Client: The target is the UPF0336 protein from Rhodococcus trifolii.

Target sequence: MHSLVGEHFRMPDFYEVGREKIREFATAVQDAHPAHHTEAGAAELGHDTIIASPTFVSVLGGIALENLFEHVIGDYDPGSLLQIDQGFKIHNQIRVGDRLTSDLYLESFRQLAGSDIIVVKNDITDQNGRPMVTTRTTFMAQTGATIDPALTKVVDDVMARASKSRTRTP

Starting binder: GEREFRLRLKDPEAAKLMRKAAEKNGFAEKNQAGILNRLIKKIYGPDAFEKPPYITLEIEDPEELKKLLKKYGFKVD

Co-folded model of the target and the binder:
């Protein structure tokens, strides 16, 4: 079996950020901050358009993740996975009219007795290649009734490696 | 500049609790993004995503998560 770690999936089309979608998302996640709803509210923070809520990229991430699992990993229902670690690195604020592309990477895939641990990175860039948001999500899929006692150790090791990338070494 | 926030749930049972809490508090998103968004803004202020440079919440177990959520006004029963 070939390792799937390092596999990459680029979304084939961009996502254009709509003003009303930003407002709909903010309402759905109960984010009442005026910067996500009105131009006047955004202007108080120095922005000339409304800006997306911090977790807005989850709209893109869901679509991209389904494609990654279908094309690369195969056998998981994405809706049945537990998110045990979720990180958002915000490089630039997402604004109305941005055209976003996702590049997904399978950074880690560990199989234990009773559980699989999957780490996915999503690099989100705009139409000019400008970095917007990087997300890292660790999923756990329960594959058996008995959880391997090494699970916590494996999760900690995976998370420690992600922390070391803070110095931006390629 | 860059800003980062992160939620690390070291015990899978805490992740199950977080998913249930999201549903109980009326969030539409299954992936926990909505409750995380609100939790960060409740703990660190409404403008937390504008501040320097990272917020990491590490939760050891479901009891710690439950205490945190209750402290900031979320329903967790």

Consultant: The structures and outcomes here all come from computational prediction, with no binding measured.

Client: What does the binder replacement K16->R do?

Consultant: K16, in the first helix, rests against target L82. The predicted effect is neutral, so the starting design remains the template. Arginine only grazes target L82 and Q142, apparently offering nothing over lysine.

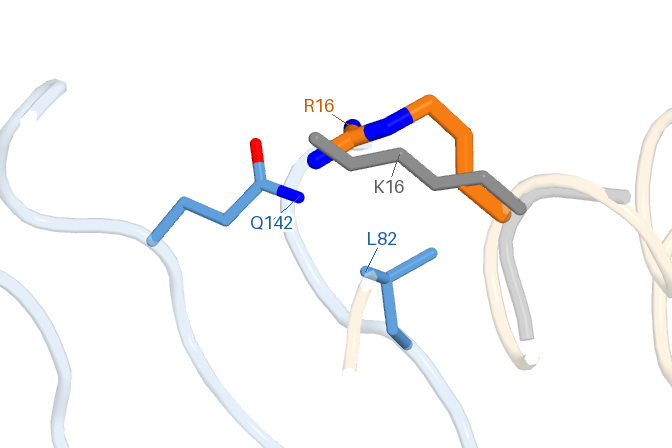
K16->R near target L82 and Q142, with the old side chain gray, the new one orange and target residues blue. Only one of the repeated predictions is pictured each time, with dashes for its possible hydrogen bonds; the text counts only contacts that most of the models share.

Client: And R8->N, Q32->N and G34->V together?

Consultant: R8, on the first strand, forms a salt bridge with target D85 and contacts M159. In the second helix, Q32 hydrogen-bonds to the target's Q83 backbone and G34 skims V29. This round is predicted to diminish binding. N32 keeps the bond and V34 meets V29, but N8 loses the bridge, and binder F5 loses some packing. Looser strand contacts may be responsible.

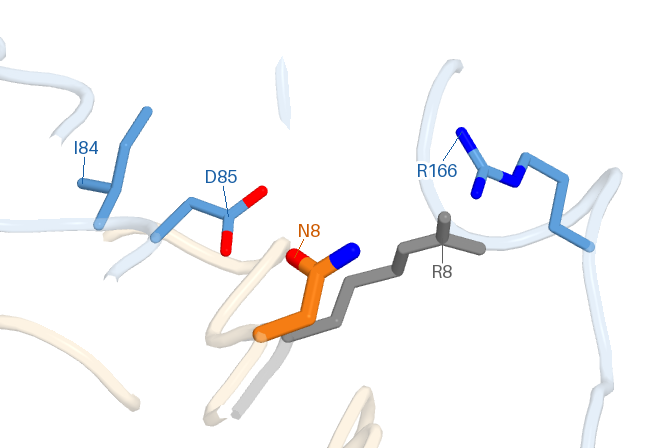
R8->N near target I84, D85 and R166, with the old binder overlaid on the new pose.

Client: What about F5->I, R6->L and N31->P?

Consultant: On the strand, F5 lies against target P54, T55, F88 and I90, and R6 pairs with D85. Loop residue N31 makes a backbone hydrogen bond to target Q83. The design is inferior by the score. The smaller I5 misses P54 and T55, leucine cannot form the salt bridge, and proline has no steady contact. Any of these losses could matter.

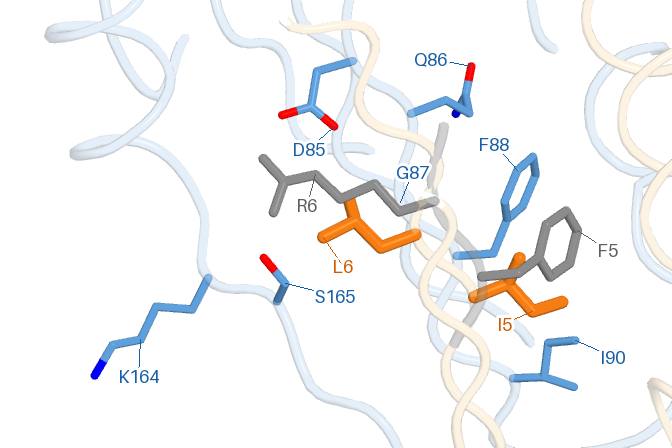
F5->I and R6->L with target residues including D85, F88 and I90.

Client: How does A28->S fare?

Consultant: This binder loop alanine just brushes the target's own A28. The replacement is predicted to boost binding and enters the template. Serine has no lasting target contact, but binder N37 now reaches target V29, and binder F49 reaches H33 and L45. The benefit may be indirect, through the loop's shape.

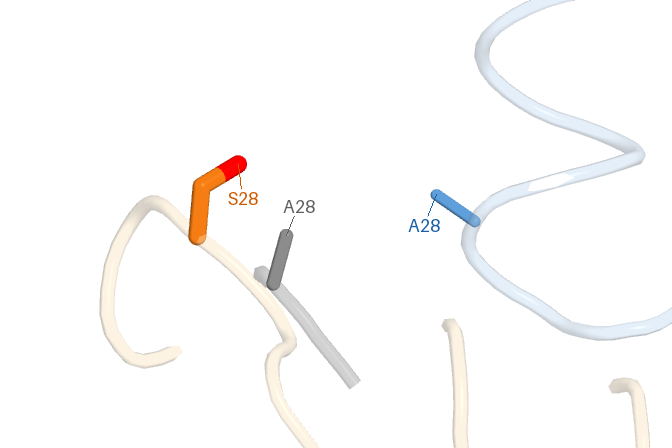
Binder A28->S beside target A28.

Client: What happens with F5->W, R19->E and A33->L?

Consultant: F5 contacts target P54 and I90, R19 in the first helix bonds to the G79 and L81 backbone, and A33 in the second makes a backbone bond to T55. The predicted effect is strongly negative. Tryptophan trades P54 and I90 for F88, and glutamate cannot donate arginine's hydrogen bonds. Leucine reaches target T55, S58 and Q86, possibly crowding the site, though no replacement can be singled out.

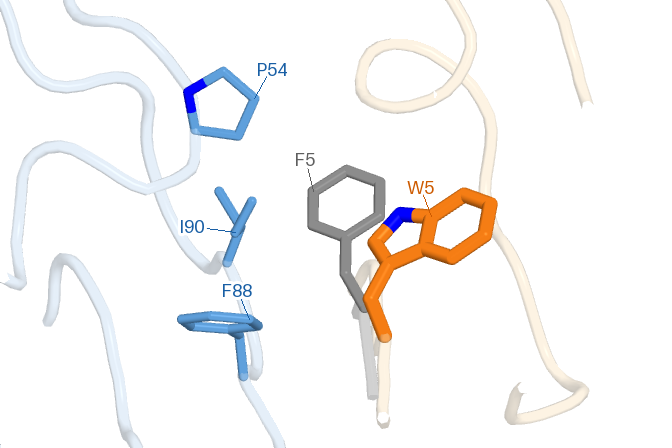
F5->W with target P54, F88 and I90.

Client: And K16->S with R19->Y?

Consultant: K16 leans on target L82, while R19 bonds to the backbone nearby. The pair is predicted to diminish binding. Serine hardly reaches L82; tyrosine covers it and bonds to the target's Q83 backbone instead. These new contacts seem not to make up for the old.

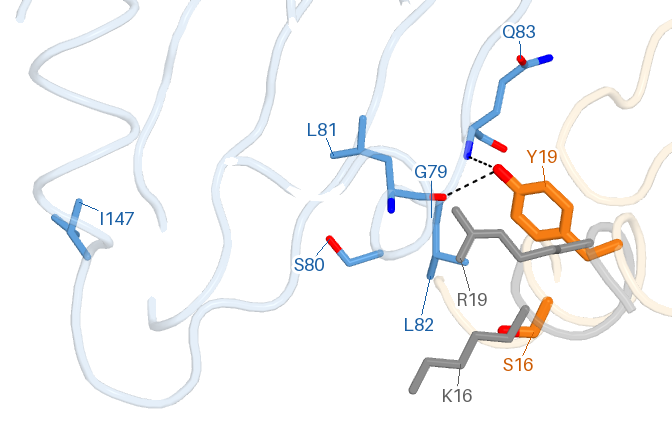
K16->S and R19->Y with target G79 through Q83 and I147.

Client: What do E29->P, K41->R and E58->T do?

Consultant: Loop residue E29 and second-strand E58 have no stable target contact. K41, in the second helix, forms a salt bridge with target D31, bonds to H36 and touches P54. The result is superior by the score, and all three join the template. R41 keeps the bridge and bond, exchanging P54 for H33. Its broad charged group may suit this polar patch, or proline may stiffen the loop; P29 and T58 themselves stay off the target.

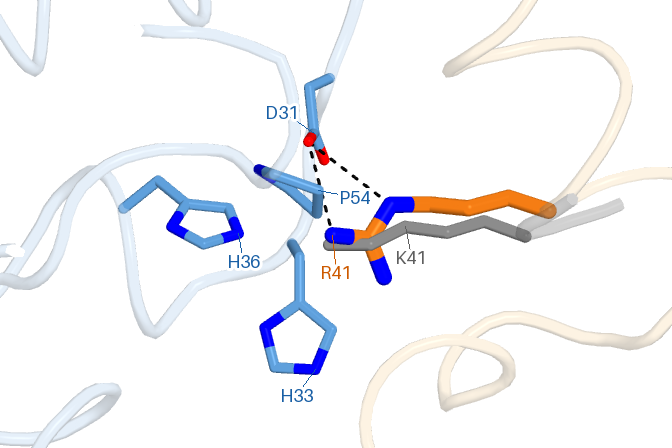
K41->R with target D31, H33, H36 and P54.

Client: How about N37->Q and P52->F?

Consultant: N37, in the second helix, hydrogen-bonds to target D31 and T55, while loop residue P52 makes no steady contact. The predicted effect is positive, so the template takes both. The longer glutamine keeps those bonds and adds packing against target P54, a plausible reason, although F52 could help from outside the interface. Binder R8 loses its bridge to target D85, which therefore looks dispensable.

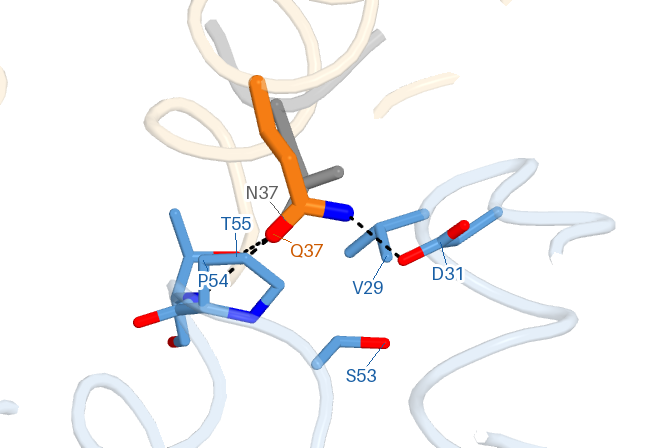
N37->Q with target V29, D31, S53, P54 and T55.

Client: What does R41->Y do?

Consultant: R41 engages target D31, H33 and H36. The replacement is predicted to diminish binding. Tyrosine still hydrogen-bonds to D31 but loses the salt bridge and both histidine contacts, suggesting that this site prefers a flexible, positive side chain.

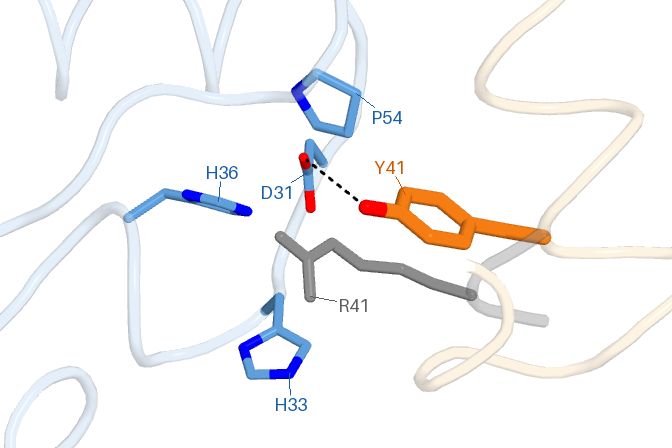
R41->Y with target D31, H33, H36 and P54.

Client: And P12->V?

Consultant: P12, in the first helix, sits against target M140. The design is level by the score, and the template stands. Valine makes the same contact, so either small nonpolar residue seems adequate.

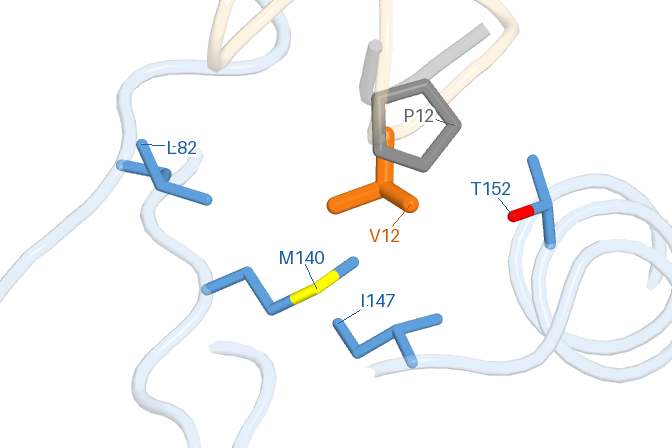
P12->V with target L82, M140, I147 and T152.

Client: What about R6->F, K16->L and R38->E?

Consultant: R6 pairs with target D85, though it also lies near the positive R166. K16 touches target L82, and second-helix R38 bonds to the Q30 backbone. The predicted effect is negative. L16 retains its contact, but F6 gives up the salt bridge, and E38 loses the bond while placing negative charge beside target D31. These polar changes probably contribute.

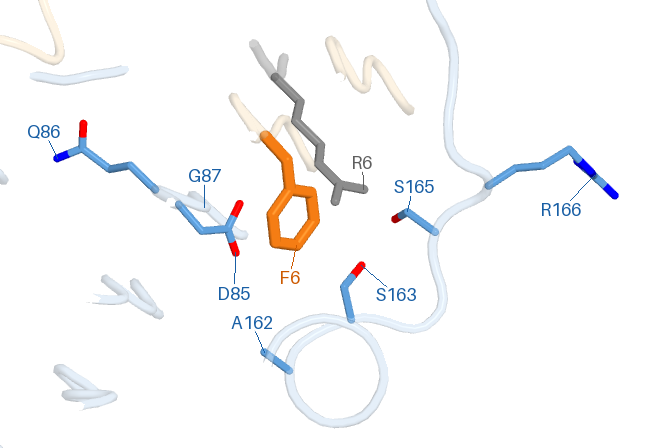
R6->F with target residues including D85, G87 and R166.

Client: How does R19->Q fare?

Consultant: In this template, R19 only skims target G79, S80 and L82. Predicted binding is essentially unchanged, and arginine stays. Glutamine is similarly peripheral, near target L81 and L82, so there was probably little to lose.

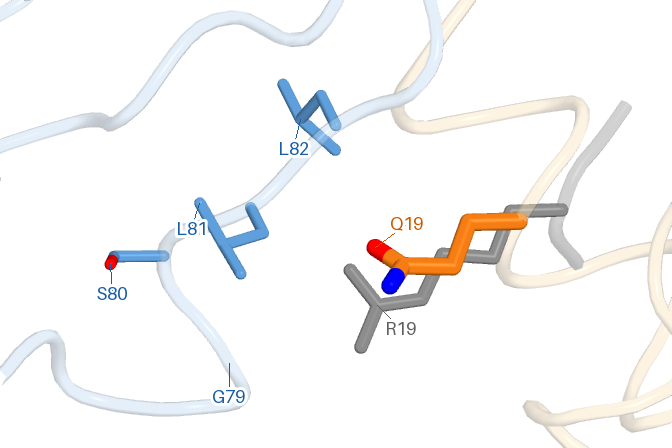
R19->Q with target G79 through L82.

Client: And Q32->E?

Consultant: Q32 now has only slight contact with target Q83. The predicted effect is neutral, leaving the template as it is. Glutamate touches Q83 just as lightly, which may explain why its charge is tolerated.

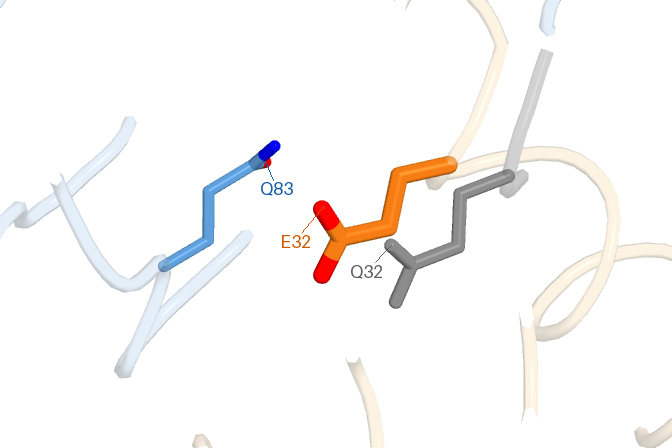
Q32->E beside target Q83.

Client: What happens with R38->H?

Consultant: R38 lies along target Q30 and bonds to its backbone. This round is inferior by the score. Histidine keeps the bond but loses the packing, so arginine's length may matter, as may its charge near target D31.

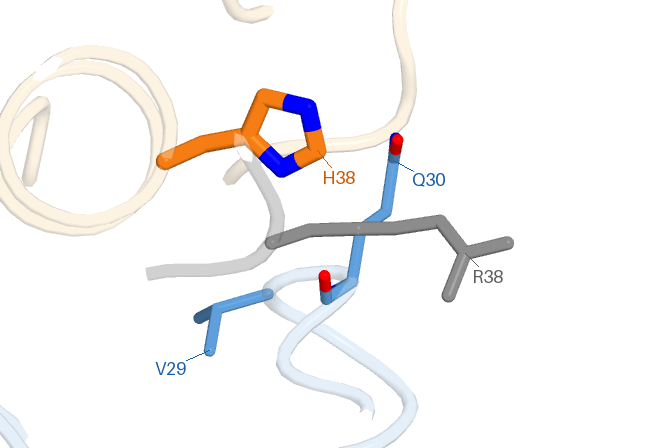
R38->H with target V29 and Q30.

Client: And Q37->Y with R38->Y?

Consultant: Q37 hydrogen-bonds to target D31 and T55, and R38 to the Q30 backbone. The pair is predicted to diminish binding sharply. Y37 contacts target V29, D31, P54 and T55, and Y38 rests on Q30, but the bonds to T55 and Q30 disappear. Bulky rings seem a poor substitute for those polar links.

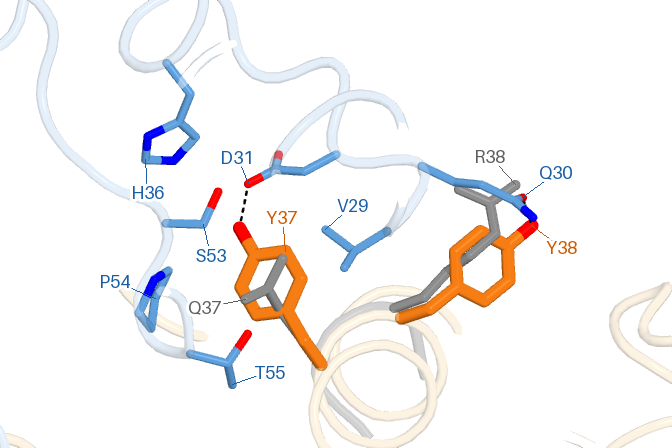
Q37->Y and R38->Y with target residues including Q30, D31 and T55.

Client: Which design is best overall, and what does this target want?

Consultant: The template carrying A28->S, E29->P, K41->R, E58->T, N37->Q and P52->F is far superior to the start by the score, with a confidently predicted interface.

Its sequence: GEREFRLRLKDPEAAKLMRKAAEKNGFSPKNQAGILQRLIRKIYGPDAFEKFPYITLTIEDPEELKKLLKKYGFKVD

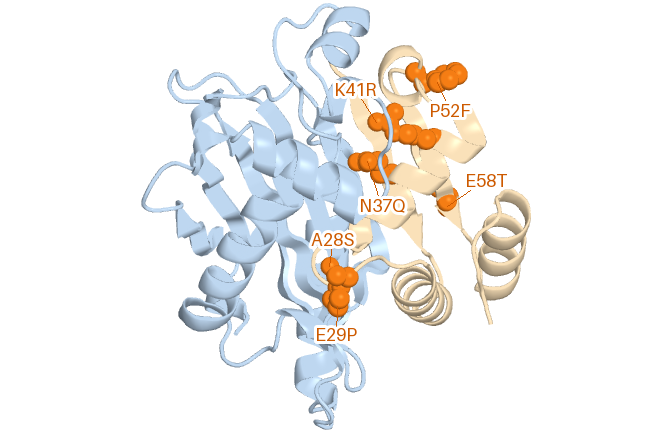
The whole final complex, target pale blue and binder pale orange, with changed side chains as orange spheres.

Consultant: The predictions favor a binder strand whose residues 3, 5, 7 and 9 pair backbone to backbone with target I90, F88, Q86 and I84. Along it, binder F5 covers a largely nonpolar patch around target P54, F88 and I90, and R6 meets D85. Both were replaced only in combinations, so their importance is inferred.

On the binder's second helix, the predictions favor long polar side chains: glutamine at 37 for target D31 and T55, arginine at 38 for Q30, and arginine at 41 for D31, H33 and H36. Serine at binder position 28 appears to help indirectly, while positions 12, 16, 19 and 32 tolerate the single replacements tried.

Avoid histidine at 38 and tyrosine at 41. On the weaker evidence of combined replacements, also avoid tyrosines at 37 and 38, negative charge beside target D31, a larger residue at 33 and resizing F5.